Mutating an antibody Fv against a bacterial glyoxalase

Target glyoxalase sequence: MTEKKRPSKSHVAFEAKNKKQVDAWYKAALKAGAKDNGGPGYRTEYWPGYYAAFVYDPDGHNIEVVWWDYSKVAKKRK

Starting Fv sequence: VH: QVQLQQSGGGSVKPGGSLKLSCSASGFTISDFFMSWVRQTPEKRLEWVASMDDEGDIDYPDTVKGRFTISRDTVKNIVYLQMSSLRSEDTAMYYCVRTEAPDVYWGQGTTVTVSS VL: DVLLTQTPLSLPVSLGEQASISCRSSQSLLGPFNVNLLEWYLQKPGQSPKLLIYKASDRLSGVPDRFSGSGSGTDFTLKISRVEAEDLGIYYCFQLRHYPWTFGGGTKLEIK

The predicted pose of the binder on its target:
């Protein structure tokens, strides 16, 4: 998994290779005690094909894993 | 193990209709972005239809209103219904799973539209 | 529509020589996170096109490292460092940044 931007104290985002990696990461994070902040799903209000999940880590940082479905980049935002 | 097996081509006169089929194995078509791409006799490649994993459909203006992409998720088949065919629609039609790096092309099906 | 202009249209080379193919886009192909949404395909005689390079420079697994893609925005290049007989065919660039998705006109690589 490749980090796409530098972490901040409030939000860290990582890129997944596919949709299933996002799903698996979210499930594992909740099992490990992270707090839910948004289950896996497309967030088309951000970008078409933006598929992401969010948790809070034990220190309260918003941790996100995202897969960009680059085949959807040309779609218009809804 | 991923395979896209195509069928349904042929010759028709202008104004006619054909339905192309693309049978997928090794993956579930509703999980992926599926497209149709055609290659003209001059070897020019053109995208003509897509359906994404959510069922959202896109066409270029050149075929919009004449071509319809659809799928049967029980049989795992993607279709291209072509209507109001014109001579410029003559091409080899490819079914494509279009999410790089895992891009797969079918073997192609020839459509000929001529008087 | 995005026009992709490939040059040259025909590229005769001797085995072992370097080949270089240009693809110029009428609009920027940069997408999110500065990823260039440009792909390179090879169609060998009698076959379907096959993906070689995606995101302008990422080589598909199994593609020999003599193939390299470069460029950003509007100007892209595919290089083959030492052409082999199996590299013959028509090379296409393809953009998926903008609808309608469009292909370049093709470059035929042939042994002279």

The site centres on the target's helical stretch from Y70 to V73. In the starting design, acidic residues of CDR-H2 face target K19, K72 and K75, while CDR-L1 covers W47, W68, Y70 and V73. Binder residues carry a VH or VL label and are numbered sequentially along each chain; unlabelled residues belong to the target. Nothing here is measured: every structure and outcome is a prediction.

The first variant, VL H98F + VL Y99L, is predicted to bind far more weakly than the starting design, which remains the current lead. In CDR-L3, VL Y99 rests against A74 and K75, while VL H98 only grazes A74. Leucine offers less surface to the lysine, but the variant has no reliable pose in which to check this.

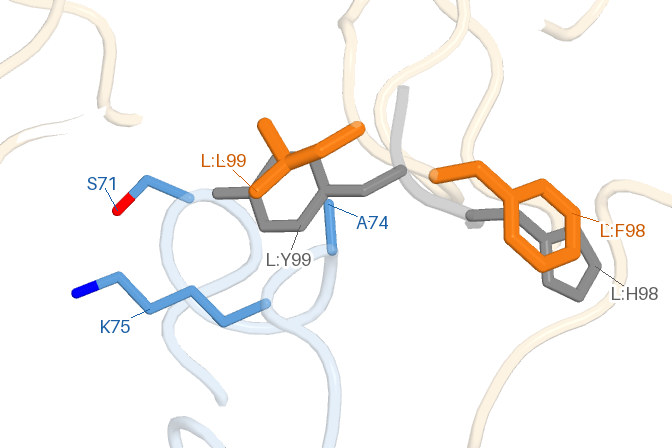
VL H98F + VL Y99L near target S71, A74 and K75, with old side chains gray, new ones orange and target residues blue. Only one of the repeated predictions is pictured each time, with dashes for its possible hydrogen bonds; a bond that most other predictions lack is treated as absent in the text.

VH D56Y + VH T98Q likely binds about as well as the current lead and is not kept. Position VH 56 stays peripheral, brushing K76 instead of K75 and K78. In CDR-H3, a backbone hydrogen bond between VH T98 and S71 gives way to a faint contact with A74. The K75 salt bridge passes from VH D52 to VH E54, suggesting that neighbouring acids can cover for each other.

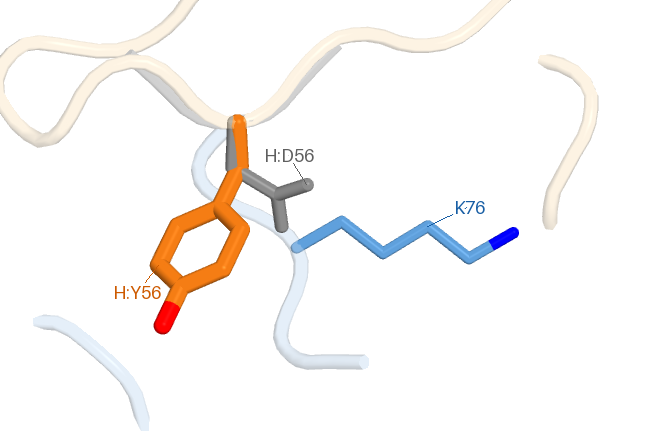
VH D56Y near target K76, with the old binder laid onto the new pose.

For this binder, VH E54R + VH D58H + VH T98F + VL F33Y greatly hinders predicted binding, leaving no dependable pose. In the lead, VH E54 pairs with K72 and VH D58 with K75; VH T98 bonds to S71 and VL F33 lies against W68. Removing acids and bringing arginine toward the lysines is a plausible cause.

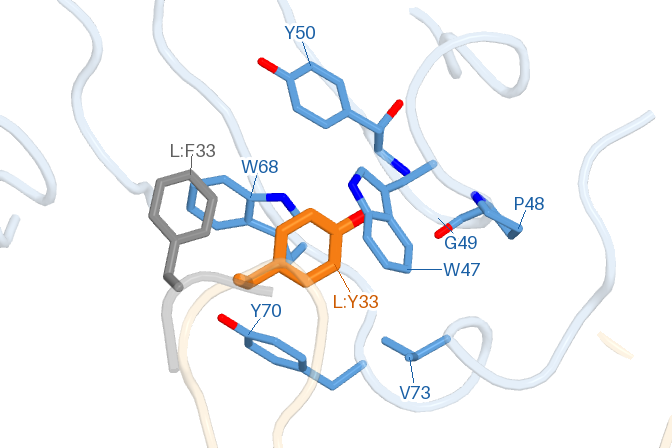
VL F33Y, laid onto the earlier pose, near target W47, Y50, W68 and Y70.

We estimate that VH D53E + VH D58Y diminishes binding. VH D53 forms salt bridges with K19 and K72 and a hydrogen bond to Y42, close to the acidic D69. Glutamate keeps the charge but may overreach, while tyrosine gives up the VH D58 bridge to K75. The new pose is too uncertain to separate these effects.

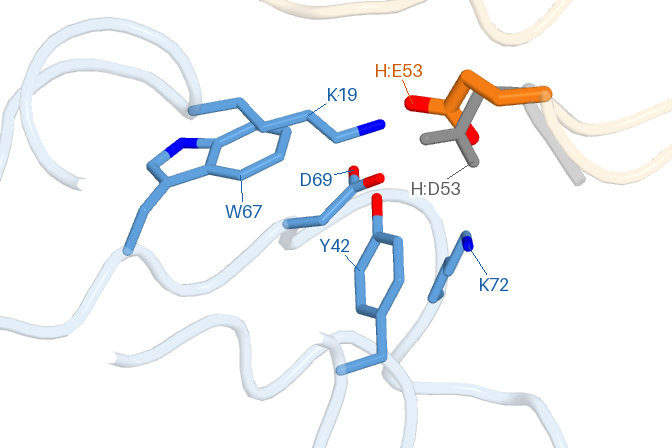
VH D53E, laid onto the earlier pose, near target K19, Y42, D69 and K72.

Benchmarked against the current lead, VL P32S + VL L96E + VL R97D + VL Y99H ranks far lower for predicted binding and does not dock convincingly. VL P32 nestles among W47, W68 and V73, a nonpolar patch that serine would cover poorly. The other mutations alter CDR-L3 beside Y70, S71, V73, A74 and K75, where burying new acids could be costly.

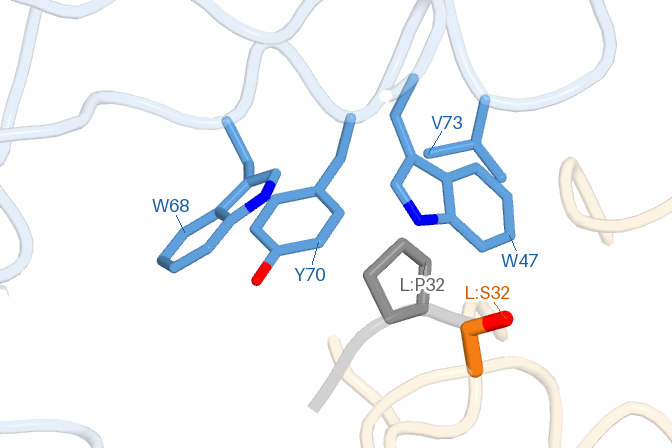
VL P32S, laid onto the earlier pose, near target W47, W68, Y70 and V73.

Next comes VH F33Q + VL L37I, whose predicted binding is stronger than that of the current lead. In CDR-H1, the ring lying against S71, K72 and K75 becomes an amide that hydrogen-bonds to S71. In CDR-L1, isoleucine keeps leucine's contacts with Y70 and V73 and adds W68. VH E99 also settles against D69. Both mutations seem to suit their surroundings, one polar and the other hydrophobic, though neither is tested alone. This variant becomes the current lead.

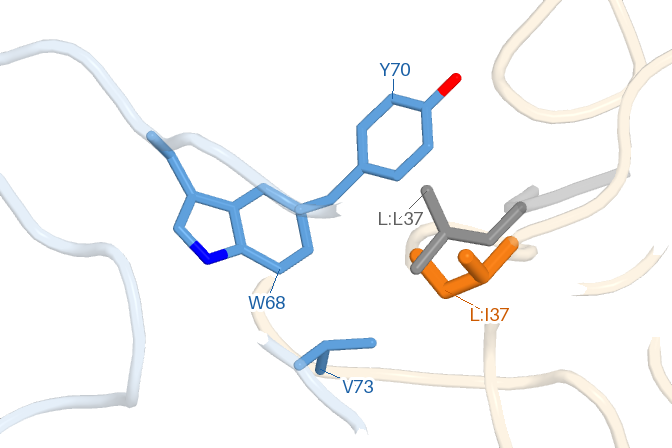
VL L37I near target W68, Y70 and V73.

VL F33R + VL V35P + VL R97S + VL Y99H likely binds far worse than the current lead, with no trustworthy pose. In the lead, VL F33 sits among W47, Y50 and W68, and VL V35 also touches W68. Arginine puts a charge in this aromatic cluster, and proline may distort the loop. VL R97 is now marginal, but VL Y99 still covers A74 and K75.

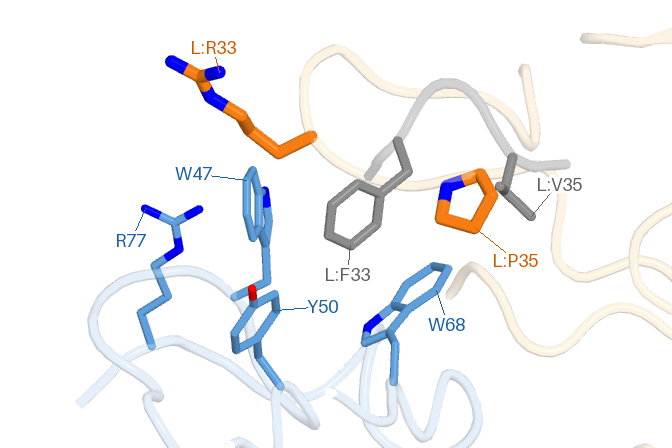
VL F33R + VL V35P, laid onto the earlier pose, near target W47, Y50 and W68.

VH D52R + VH E54L + VH D56N + VL P32R is expected to hinder binding severely. The acids being replaced pair with K72 or K75, with VH D56 now reaching K75, and VL P32 fits against the tryptophans. No clear pose emerges, but charge repulsion and crowding near W47 are both plausible.

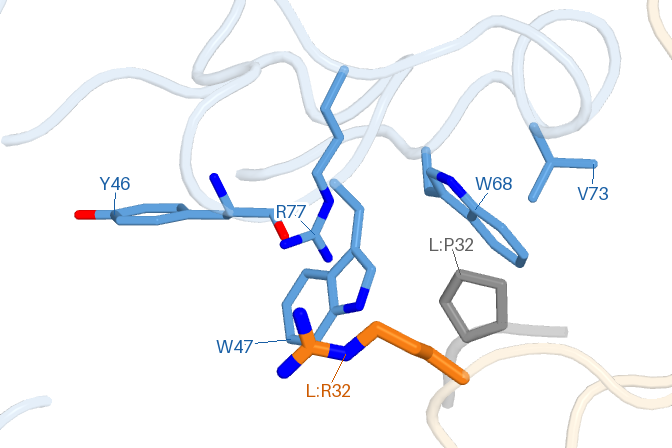
VL P32R, laid onto the earlier pose, near target W47, W68 and V73.

By our estimate, VH D52E + VL K55R sharply diminishes binding. VH D52 bridges K72 and K75, while VL K55 in CDR-L2 pairs with E15 and leans on Y70. Both charges survive, yet the pose becomes unreliable, suggesting that side-chain length or shape matters at one or both positions.

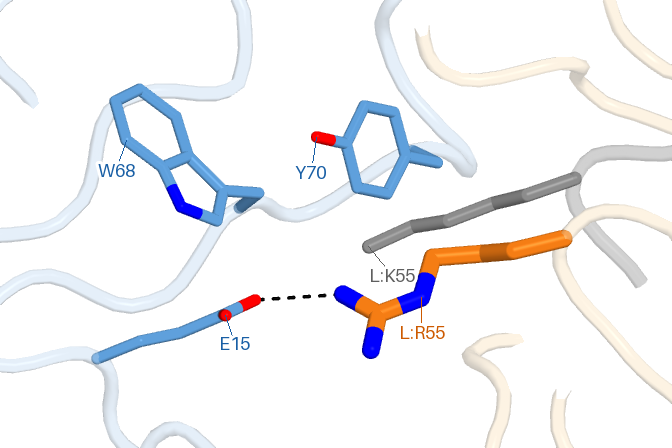
VL K55R near target E15, W68 and Y70.

Compared with the current lead, VH D53T + VL F33Y ranks far lower in predicted binding, and its placement is uncertain. Threonine cannot form the VH D53 salt bridges to K19 and K72. Tyrosine adds a hydroxyl beside W47, Y50 and W68, which may lack room or a partner.

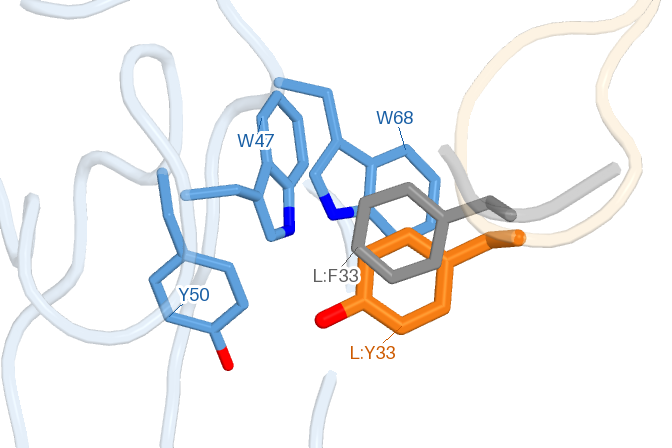
VL F33Y near target W47, Y50 and W68.

With VH E99D + VL L96W, predicted binding is much weaker than the current lead's. VH E99 lies against W67 and D69, and aspartate shortens its reach while keeping a negative charge that D69 could repel. VL L96 touches S71, where tryptophan may be too bulky. Without a settled pose, both explanations are tentative.

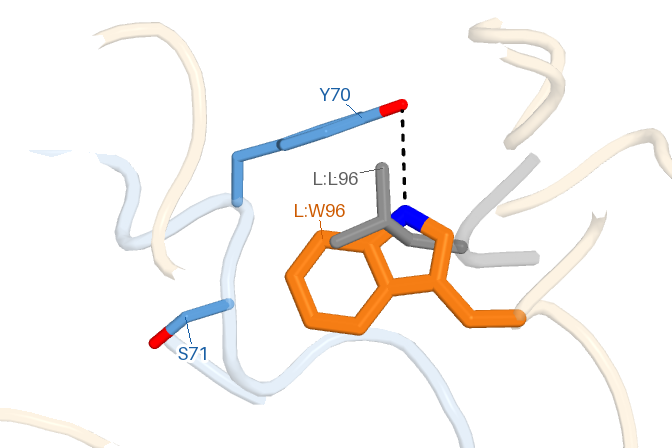
VL L96W near target Y70 and S71.

VH D31S + VL F33A likely falls far below the current lead in binding and yields no credible pose. Serine forfeits the salt bridge from VH D31 in CDR-H1 to K20. Alanine removes the ring among W47, Y50 and W68, presumably leaving a gap.

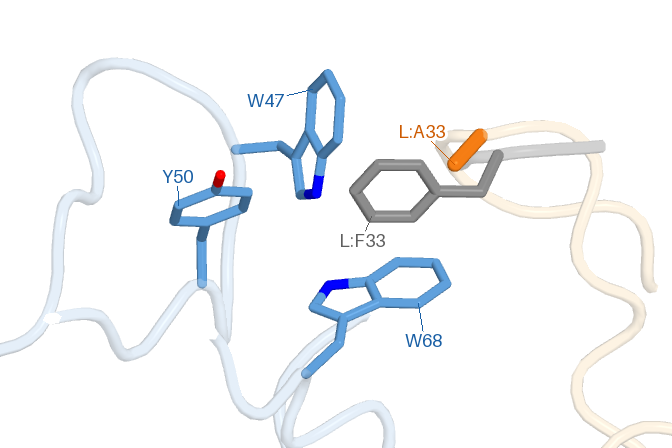
VL F33A near target W47, Y50 and W68.

For this Fv, VH D53R + VH E54N + VL V35I + VL Y99R strongly hinders predicted binding. The acids that hold K19, K72 and Y42 disappear, the residue beside W68 grows, and arginine replaces the ring next to K75. The pose is unresolved, but positive charge facing these lysines is a likely liability.

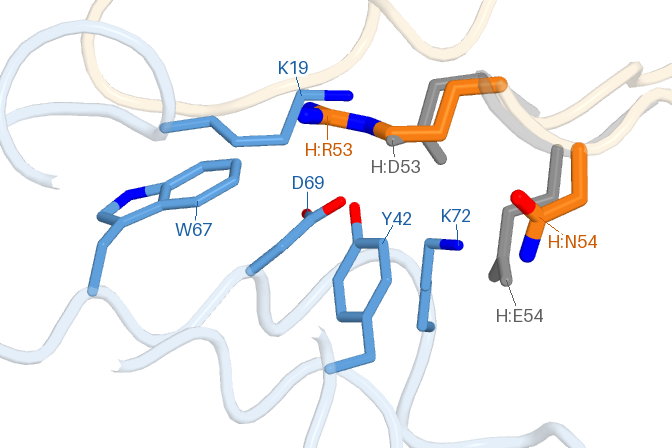
VH D53R + VH E54N, laid onto the earlier pose, near target K19, Y42, D69 and K72.

We estimate that VL I37V + VL Y99K greatly reduces binding, again without a firm pose. Valine trims the side chain that spans W68, Y70 and V73. Lysine replaces the tyrosine lying on A74 and K75, where it could repel the target's own lysine.

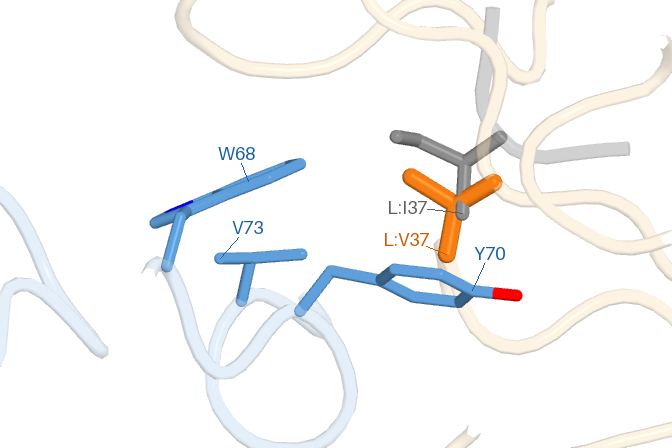
VL I37V near target W68, Y70 and V73.

Set against the current lead, VH D56N + VL I37L + VL Y99L + VL W101Y ranks lower for predicted binding. VH N56 loses the K75 salt bridge, and VL L37 keeps Y70 and V73 but releases W68. VL L99 still covers A74 and K75, and VL Y101 turns a glancing contact into a hydrogen bond to the S71 backbone. Elsewhere, VH Q33 switches from S71 to K75, VH D52 stops packing against K72, and VH E99 against D69. New contacts from VL V35 to Y70 and VL R97 to V73 apparently do not compensate.

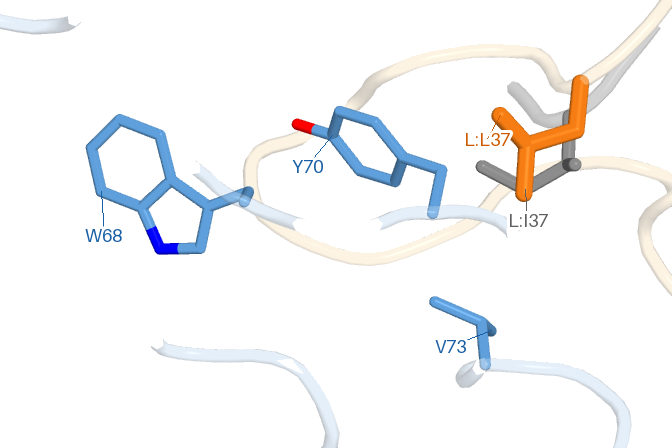
VL I37L near target W68, Y70 and V73.

For VH D56N + VL L60F + VL H98F + VL Y99L, predicted binding is stronger than the current lead's, and this variant takes its place. The mutated residues themselves explain little. VH N56 gives up K75, VL 60 has no stable target contact before or after, VL F98 still only skims A74, and VL L99 keeps A74 but loses K75.

Elsewhere, VH Q33 adds a hydrogen bond to K75, and VH A100 gains a backbone hydrogen bond to W67. VH E99 leaves the like-charged D69 for N18, while VL I37 lets go of V73. This resettling may account for the gain. Since VH D56N, VL H98F and VL Y99L all appear in poorer variants too, their value seems to depend on context, and VL L60F is never tested alone.

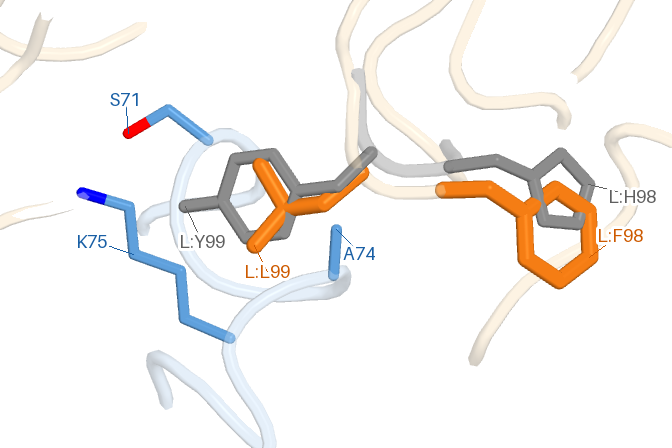
VL H98F + VL Y99L near target S71, A74 and K75.

VH P101F + VL V35I likely binds far worse than the current lead and is set aside. VH P101 in CDR-H3 rests on Y70, and VL V35 on W68. Larger side chains may crowd these rings, and losing proline may loosen the loop, though no reliable pose confirms either idea.

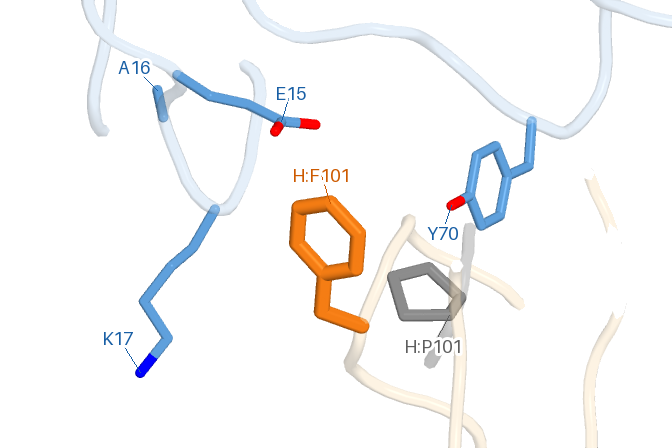
VH P101F near target E15, A16, K17 and Y70.

The best design overall carries VH F33Q + VH D56N + VL L37I + VL L60F + VL H98F + VL Y99L. Its predicted binding is far better than that of the starting design, with moderate confidence in the interface.

Final Fv sequence: VH: QVQLQQSGGGSVKPGGSLKLSCSASGFTISDFQMSWVRQTPEKRLEWVASMDDEGNIDYPDTVKGRFTISRDTVKNIVYLQMSSLRSEDTAMYYCVRTEAPDVYWGQGTTVTVSS VL: DVLLTQTPLSLPVSLGEQASISCRSSQSLLGPFNVNILEWYLQKPGQSPKLLIYKASDRFSGVPDRFSGSGSGTDFTLKISRVEAEDLGIYYCFQLRFLPWTFGGGTKLEIK

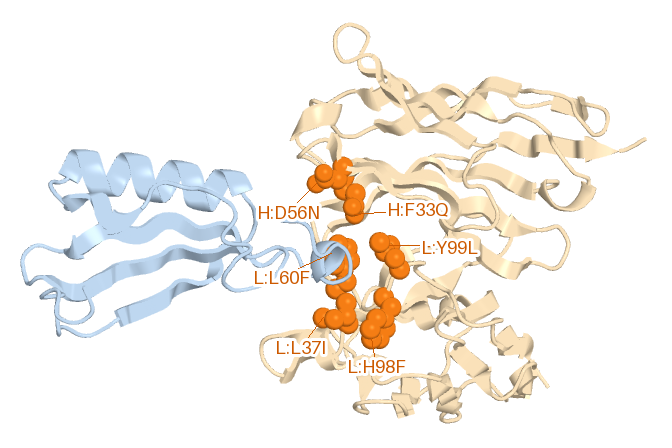
The final complex, with the target pale blue, the binder pale orange and side chains that differ from the start as orange spheres.

The predictions favor acids facing the target's lysines: VH D52, VH D53 and VH E54 around K72, VH D53 also reaching K19 and Y42, and VH D58 at K75. Glutamine at VH 33 supplies hydrogen bonds to S71 and K75. On the aromatic side, they favor closely fitting nonpolar residues: VL P32, VL F33, VL V35 and VL I37 over the patch formed by W47, Y50, W68 and Y70. That tyrosine is also held by VH A100, VH P101, VL E39, VL Y54 and VL K55, which pairs with E15. Leucines at VL 96 and VL 99 cover S71 and A74.

The predictions argue against positive charge near the lysines, resizing the residues in the main salt bridges, and adding polarity, gaps or bulk against the aromatic patch. Because every variant combines mutations, these preferences are inferences from groups of changes.